Engineer: The target is a PqqD family protein from Bacillaceae, and its site spans helices, strands and nearby loops. The binder is an antibody Fv.

Target: MLLNEELARDCFYQVNKENTCKELNSQMYIWNQQNNTYYKIGEIGTVIWEYCKYPISEQQIVAMLMEDYEVSKEECEQQVEYFLAELLADNLLVKVDLKGCLE

Starting design: VH: EVQLVQSGAEVKKPGSSVKVSCKASGGTFRNYAISWVRQAPGQGLEWMGGINPLYGTTNYAQKFQGRVTITADESTSTAYMELSSLRSEDTAVYYCARGRNLYLPFDFDSWGQGTLVTVSS VL: NFMLTQPHSVSESPGKTVTISCTRSSGSEEFLFVYWYQQRPGSAPTTVIYRINERPSGVPDRFSGSIDSSSNSASLTISGLKTEDEADYYCQSIDFDLDAAVFGGGTKLTVL

A model of the two together, with the target as the first chain:
């Protein structure tokens, strides 16, 4: 159980709601209108994207993926970190400040 | 900077197979999609297929489905393209190309030097 | 399921502006992604435009791209034309239904 101060300092991520998801030929794409780009996020990326519809931390994403997939924790952490970093860089995800939730 | 270094030129007979390698340096190999694009003499570029090295998933152009196999070896940072049942019209320069990342696989940001495959009787 | 059509060749004088077209034969109304590659004889292609108008580092700003989705066309424009710009130019787009890259036939640019 995290203390309120520790929760407020955690990095939480959420989808940027300005983006549109689209499924084409069983592949999930994210449309970013700011840079006119479709991103092919694939099956696992779609699962992570769905988790990020509400604020969620990297640790929570890893825990949820390991419930459903046979993967080592180290491998899962590397893949989630890659996903978060790439999508944050292109504004597909945003960081969320949860201080308002603790007030 | 990323470099893609391909295997040397090959001369093949019709009906045989060829396997071209593409060794990547720079960055983490499995974080980038690899595509194969060919160019027949005096002709344009033609996408053959690609691989996501993280999951080993492949996608092939319809024209090559059943004849092309694309693989990747993380331990050597090398992708391979094998084309079987070669015909004279498969004479071409074969390029590997790297996508900007796994989510932008068709943003080709680096190209190998090309491998000439000549199919003659 | 679409093809990209480019003029076979274009020519123009140094210092002038040239435009190379790329027309999609059919497809969805959203013709959003066109990439441009330069290829000199005996060399691999190099990227001059990502997507609509993003230039890689080292590509001068006299190279620009545009898309007109209503006419299913895209253009590469090279202003202040230099003799070093003489090369073959290919457009590329994405067929999302086939999950495939599609290239145009290429355009030979001659700088007279």
């Amino acid at each position: 159980m995290l203390l309120n101060e520790e929760l407020a300092r955690d990095c939480f991520y959420q989808v940027n709601k300005e983006n549109t998801c689209k499924e084409l030929n069983s592949q999930m794409y994210i449309w970013n209108q700011q840079n006119n780009t479709y991103y092919k996020i694939g099956e696992i990326g779609t699962v992570i994207w769905e988790y990020c519809k509400y604020p969620i931390s990297e640790q929570q994403i890893v825990a949820m993926l390991m419930e459903d997939y046979e993967v080592s924790k180290e491998e899962c952490e590397q893949q989630v970190e890659y996903f978060l970093a790439e999508l944050l860089a292109d504004n597909l995800l945003v960081k969320v400040d949860l201080k308002g939730c603790l007030e | 900077e990323v470099q893609l270094v391909q295997s040397g030129a090959e001369v093949k007979k019709p009906g045989s197979s060829v396997k071209v390698s593409c060794k990547a340096s720079g960055g983490t190999f499995r974080n980038y999609a690899i595509s194969w694009v060919r160019q027949a003499p005096g002709q344009g570029l033609e996408w053959m297929g690609g691989i996501n090295p993280l999951y080993g998933t492949t996608n092939y152009a319809q024209k090559f489905q059943g004849r092309v196999t694309i693989t990747a070896d993380e331990s050597t940072s090398t992708a391979y393209m094998e084309l079987s049942s070669l015909r004279s019209e498969d004479t071409a320069v074969y390029y590997c190309a790297r996508g900007r990342n796994l989510y932008l696989p068709f943003d080709f940001d680096s190209w190998g030097q090309g491998t000439l495959v000549t199919v003659s009787s | 399921n679409f093809m990209l059509t480019q003029p076979h060749s274009v020519s123009e004088s140094p210092g002038k502006t040239v435009t190379i077209s790329c027309t999609r034969s059919s497809g969805s109304e959203e013709f959003l992604f066109v990439y441009w590659y330069q290829q000199r004889p005996g060399s691999a292609p190099t990227t001059v435009i990502y997507r609509i108008n993003e230039r890689p580092s080292g590509v001068p700003d006299r190279f620009s791209g545009s898309i007109d989705s209503s006419s299913n066309s895209a253009s590469l424009t090279i202003s202040g034309l230099k003799t070093e710009d003489e090369a073959d130019y290919y457009c590329q787009s994405i067929d999302f239904d086939l999950d495939a890259a599609v290239f145009g036939g290429g355009t030979k640019l001659t700088v007279l």

How should I read the comparisons?

Analyst: Structures and outcomes alike come from a model's predictions and interface score, with no experimental confirmation. H: and L: mark the binder's heavy and light chains, each numbered sequentially, and unprefixed residues are the target's. Each design is built on and compared with the baseline, the best so far.

Engineer: What does H:Arg30→Ser/H:Tyr103→Thr/L:Asp99→Lys do?

Analyst: H:Arg30 forms a salt bridge with Glu75, and L:Asp99 another with Lys40. H:Tyr103, in CDR-H3, nestles among Tyr39, Lys40, Ile41, Tyr82, Phe83, Glu86 and Leu87. The design ranks far lower and has no reliable placement. Losing charge pairs and a large ring could both contribute.

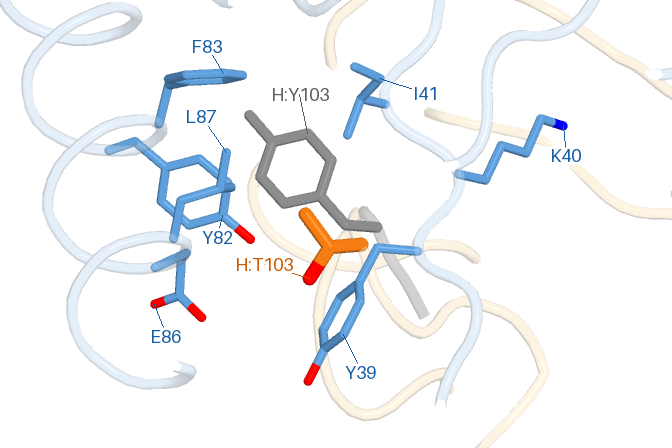
H:Tyr103→Thr overlaid on the baseline pose near Tyr39, Tyr82 and Phe83, with the old side chain gray, the new orange and target residues blue. Only one of the repeated predictions is pictured each time, with dashes for its possible hydrogen bonds; a bond that most other predictions lack is treated as absent in the text.

Engineer: And H:Leu102→Trp/H:Pro105→Gln/L:Asp99→Glu?

Analyst: H:Leu102 lies against Tyr82 and hydrogen-bonds to it through its backbone, while the other two touch Lys40. The modelled interaction gets much weaker, and the pose is uncertain. Tryptophan may be too bulky, but its effect isn't isolated.

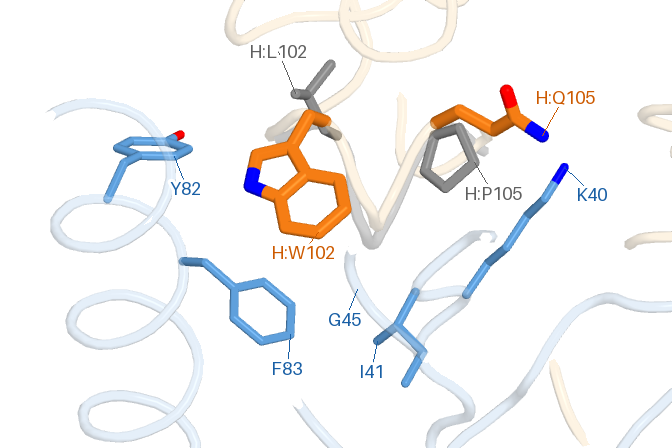
H:Leu102→Trp/H:Pro105→Gln near Lys40, Tyr82 and Phe83.

Engineer: What about H:Pro105→Asn/L:Leu32→Phe/L:Asp97→Gly?

Analyst: The original residues meet Lys40, the target's Trp31 and Asn25, respectively. This design is inferior by the score. Glycine keeps the backbone hydrogen bond to Asn25, but asparagine only grazes Lys40 and phenylalanine finds no lasting partner, so lost packing is a plausible cause.

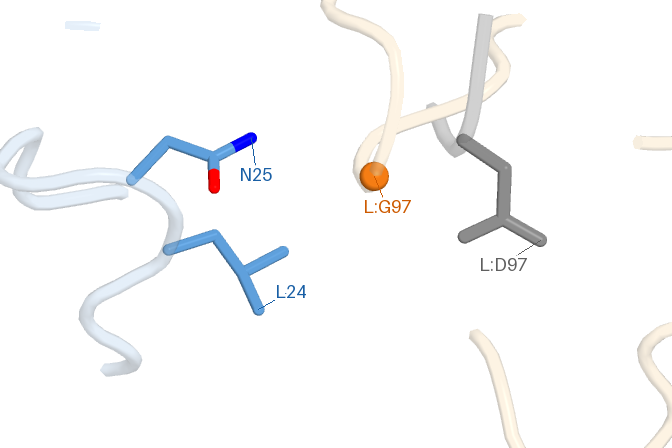
L:Asp97→Gly beside Leu24 and Asn25.

Engineer: How does H:Asn101→Leu fare?

Analyst: This CDR-H3 asparagine hydrogen-bonds to Glu86. The design ranks far lower, without a dependable pose. Leucine's side chain cannot donate a hydrogen bond, which probably makes it a poor neighbour for the carboxylate.

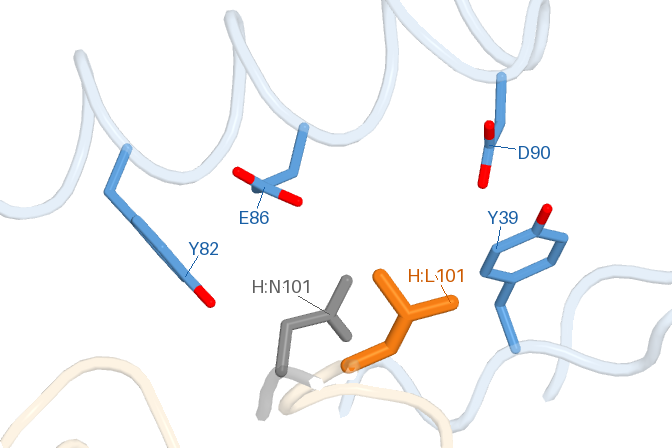
H:Asn101→Leu overlaid on the baseline pose near Glu86 and Asp90.

Engineer: And H:Leu102→Phe, at the Tyr82 contact?

Analyst: It is far inferior by the score, and the binder's position is unresolved. Both residues are hydrophobic, so size or shape is the likely problem.

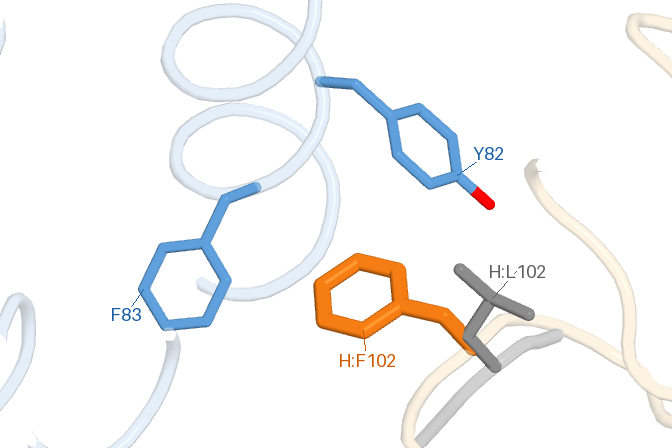
H:Leu102→Phe beside Tyr82 and Phe83.

Engineer: What happens with L:Arg51→Tyr in CDR-L2?

Analyst: The arginine rests on Thr37 and hydrogen-bonds to it. The ranking is about level, so the baseline stays. Tyrosine lies against Asn35 and Thr37, perhaps making up in packing for the lost bond.

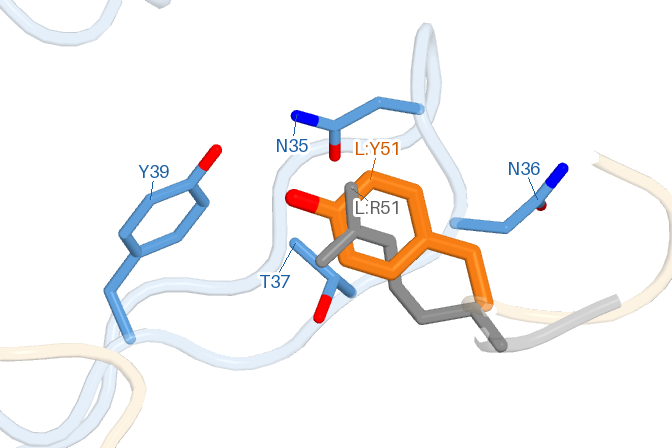
L:Arg51→Tyr near Asn35 and Thr37.

Engineer: What about H:Tyr103→Leu?

Analyst: The tyrosine reaches from the strand at Tyr39 to the helix at Phe83. The modelled interaction gets much weaker, with no trustworthy pose. A smaller aliphatic group apparently cannot stand in for the ring.

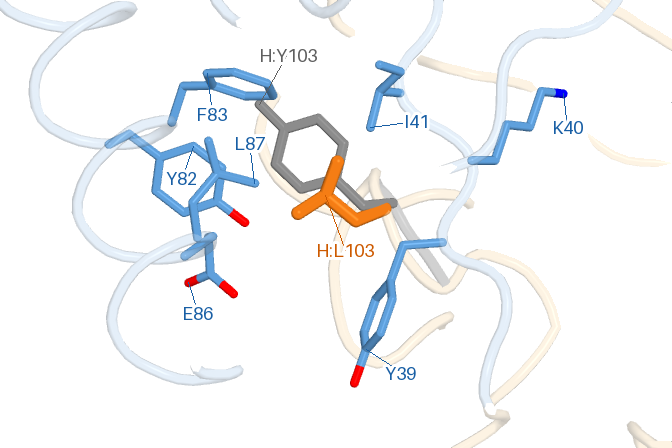
H:Tyr103→Leu among Tyr39, Tyr82 and Phe83.

Engineer: And H:Tyr55→Lys/L:Leu32→Asp/L:Asp97→Ser?

Analyst: H:Tyr55, in CDR-H2, touches Ile44 and hydrogen-bonds to Gln79. The light residues meet the target's Trp31 and Asn25. The design ranks about the same and isn't kept. Serine retains the Asn25 bond, but lysine merely brushes Ile44, L:Asp32 has no stable contact, and L:Arg51 loses its Thr37 bond. Either those contacts matter little or the mutations offset one another.

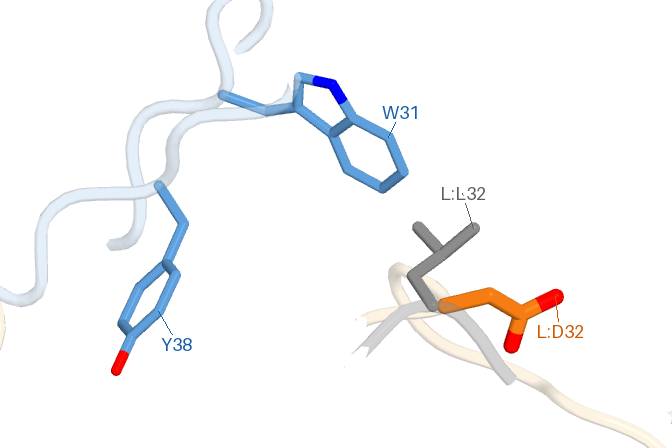
L:Leu32→Asp near the target's Trp31 and Tyr38.

Engineer: What does H:Asn31→Met do in CDR-H1?

Analyst: The asparagine leans on Tyr82 and bonds to it through its backbone. The modelled interaction is essentially unchanged, and the baseline stays. Methionine keeps both contacts and also reaches Gln78 and Gln79, to no evident benefit.

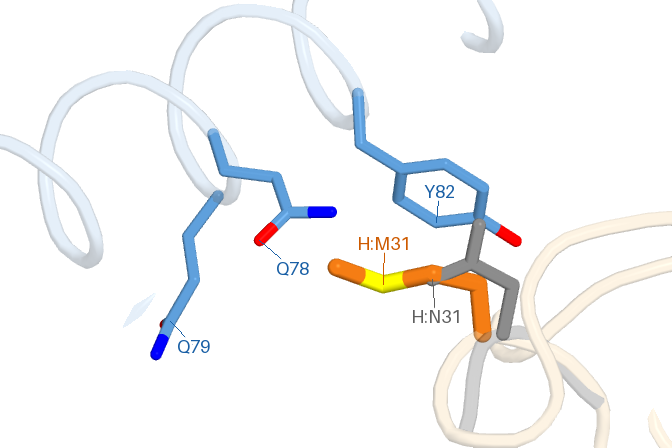
H:Asn31→Met beside Gln78, Gln79 and Tyr82.

Engineer: And L:Asp97→Ser alone, where the CDR-L3 backbone bonds to Asn25?

Analyst: It ranks higher and becomes the baseline. Serine only skims Leu24 and Asn25, and L:Phe96 loses its contact with Leu24, so the contacts don't explain the gain.

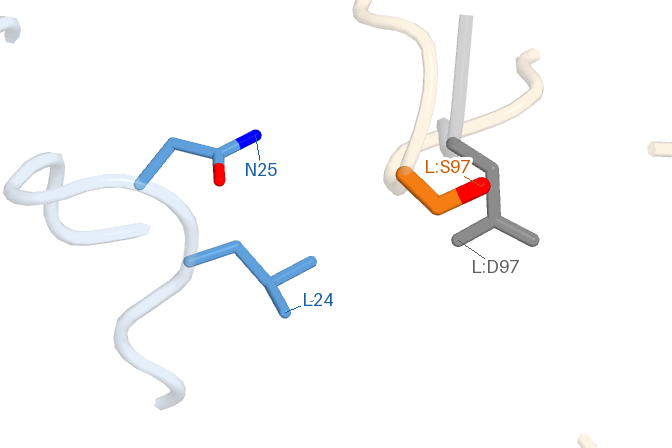
L:Asp97→Ser beside Leu24 and Asn25.

Engineer: How about H:Tyr55→Phe/H:Tyr103→Thr/L:Glu30→Leu?

Analyst: H:Tyr55 bonds to Gln79, H:Tyr103 sits between strand and helix, and L:Glu30 forms a salt bridge with Lys22. The result is far inferior by the score and cannot be placed reliably. Losing the H:Tyr103 ring is a likely cause, though the lost polar contacts may contribute.

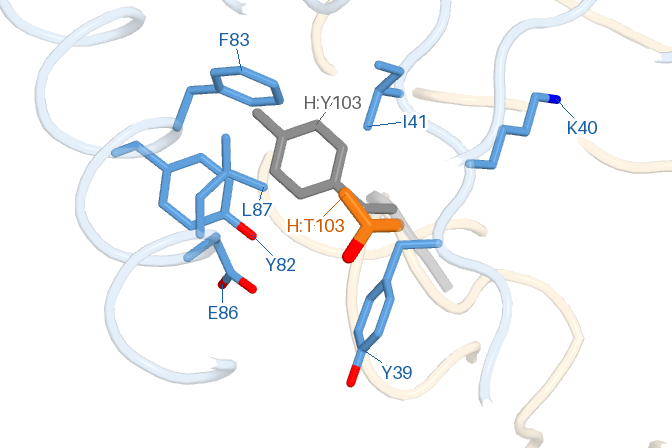
H:Tyr103→Thr among Tyr39, Tyr82 and Phe83.

Engineer: What if that same pocket gets a different ring, with H:Tyr103→His?

Analyst: The modelled interaction gets much weaker. Histidine keeps the backbone bond with Lys40 and touches Tyr39, Phe83 and Glu86, but no longer Ile41, Tyr82 or Leu87. The H:Arg30 salt bridge and some CDR-H2 packing also go, suggesting that the smaller ring seats the heavy chain less well.

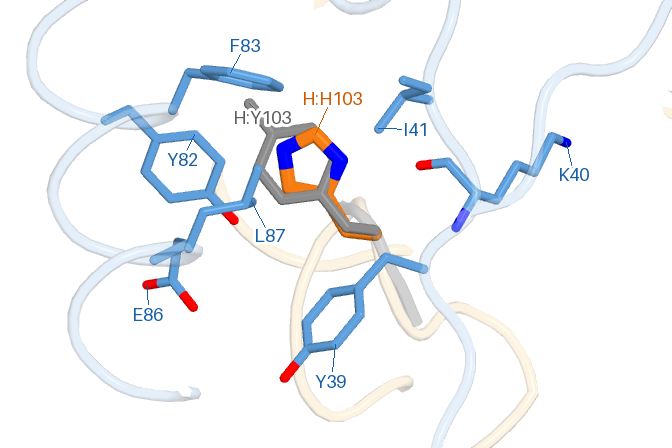
H:Tyr103→His among Tyr39, Lys40, Phe83 and Glu86.

Engineer: And H:Tyr103→Thr by itself, at that strand and helix contact?

Analyst: It ranks far lower, with no settled pose. Threonine probably leaves the pocket underfilled, which could suffice to explain both earlier designs containing it.

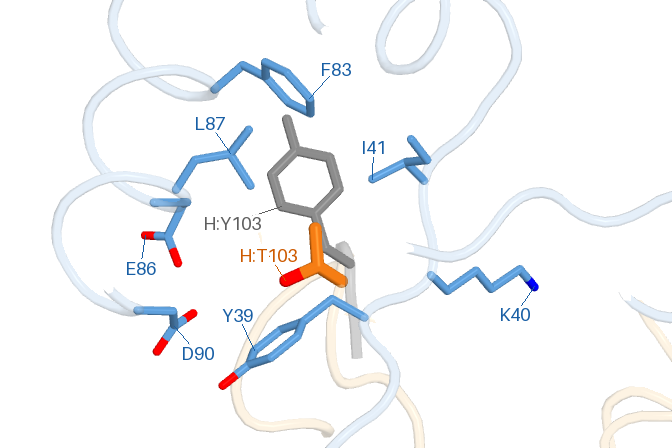
H:Tyr103→Thr near Tyr39, Phe83 and Leu87.

Engineer: What comes of L:Phe33→Val/L:Ile94→Leu/L:Ser97→Asp?

Analyst: L:Phe33, in CDR-L1, covers the target's Trp31, Asn36, Thr37 and Tyr38. L:Ile94 has no consistent target contact, and L:Ser97 skims Leu24 and Asn25. The design is superior by the score, and all three mutations carry forward. Valine keeps the phenylalanine's partners except Asn36, and L:Glu30 now touches Tyr38, although L:Arg51 loses its Thr37 bond. A smaller residue may let the loop settle closer, but no mutation can take sole credit.

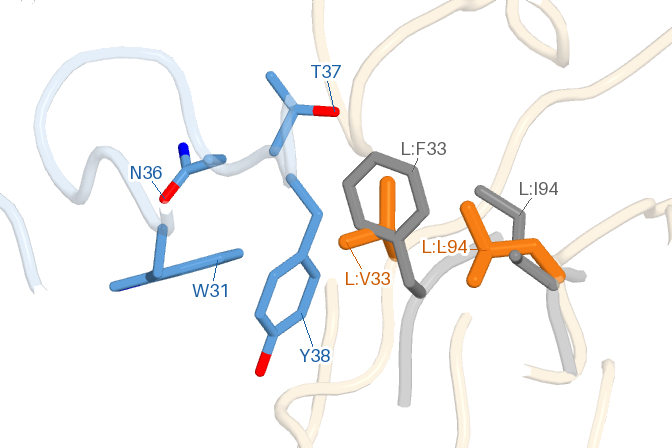
L:Phe33→Val/L:Ile94→Leu with the target's Trp31, Thr37 and Tyr38.

Engineer: On this baseline, how does H:Leu102→Phe do at the Tyr82 contact?

Analyst: The modelled interaction again gets much weaker. The ring touches Tyr82, Phe83 and Glu86, but the backbone bonds to Tyr82 from this position and H:Asn31 disappear, as does the bond from H:Arg30 to Gln78. Although H:Tyr103 gains hydrogen bonds, the bulk seems to displace neighbouring loops.

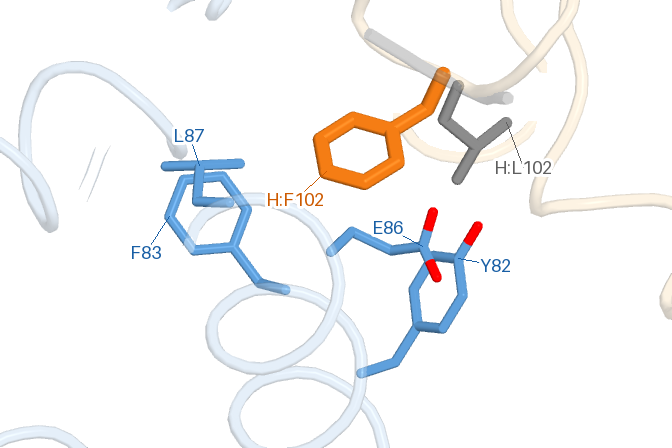
H:Leu102→Phe near Tyr82, Phe83 and Glu86.

Engineer: And H:Asn31→Trp, where asparagine also meets Tyr82?

Analyst: It ranks higher and becomes the baseline. Tryptophan keeps the backbone bond and lies against Gln79 and Tyr82. Methionine reaches these too without a gain, so a broad, rigid ring may suit this helix face better, though the baselines differ.

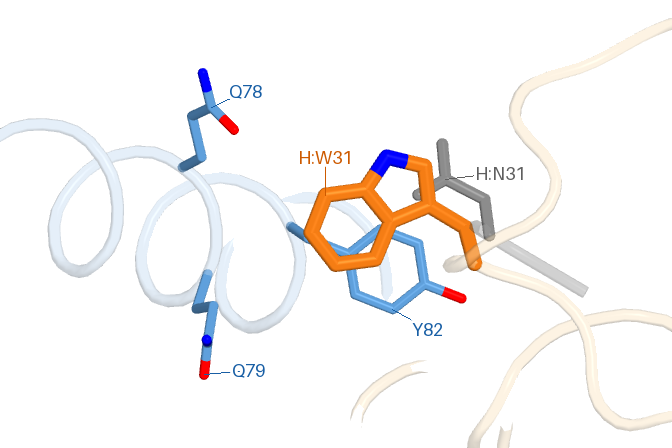
H:Asn31→Trp beside Gln78, Gln79 and Tyr82.

Engineer: What does L:Asp97→Ser do here?

Analyst: The aspartate now only brushes Leu24 and Asn25. The ranking hardly moves, so aspartate stays. Serine makes a backbone bond to Asn25, yet its earlier advantage doesn't recur, suggesting that it depends on the surrounding sequence.

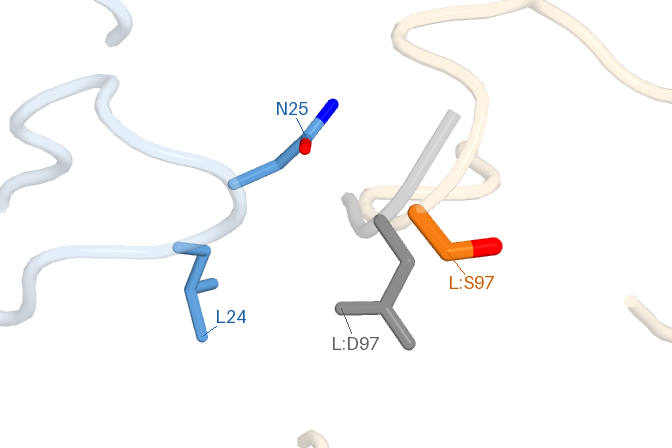
L:Asp97→Ser near Leu24 and Asn25.

Engineer: Which design ranks highest overall?

Analyst: The one carrying H:Asn31→Trp/L:Phe33→Val/L:Ile94→Leu. It ranks far higher than the start, and its interface is confidently predicted.

Its sequence: VH: EVQLVQSGAEVKKPGSSVKVSCKASGGTFRWYAISWVRQAPGQGLEWMGGINPLYGTTNYAQKFQGRVTITADESTSTAYMELSSLRSEDTAVYYCARGRNLYLPFDFDSWGQGTLVTVSS VL: NFMLTQPHSVSESPGKTVTISCTRSSGSEEFLVVYWYQQRPGSAPTTVIYRINERPSGVPDRFSGSIDSSSNSASLTISGLKTEDEADYYCQSLDFDLDAAVFGGGTKLTVL

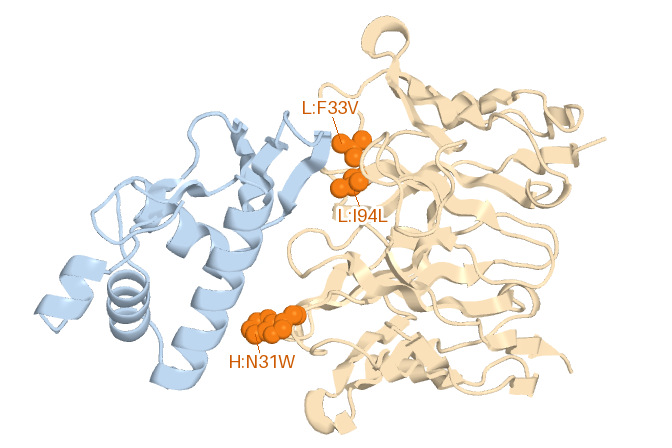
The whole complex, with the target pale blue, the binder pale orange and side chains that differ from the start as orange spheres.

Engineer: So what does this target want from a binder?

Analyst: The predictions favor a closely fitted CDR-H3: H:Tyr103 filling the space between strand and helix, H:Leu102 against Tyr82, and polar H:Asn101 bonding to Glu86. They also favor aromatic H:Trp31 on the helix and, as a pair, L:Val33 on the strands with L:Leu94. The top design keeps salt bridges from H:Arg30 to Glu75, L:Glu30 to Lys22 and L:Asp99 to Lys40, though none is tested alone. L:Arg51 and L:Asp97 look more tolerant of change. The mutations to avoid, by these predictions, are smaller residues in place of H:Tyr103, aromatics in place of H:Leu102, and a hydrophobic replacement for H:Asn101.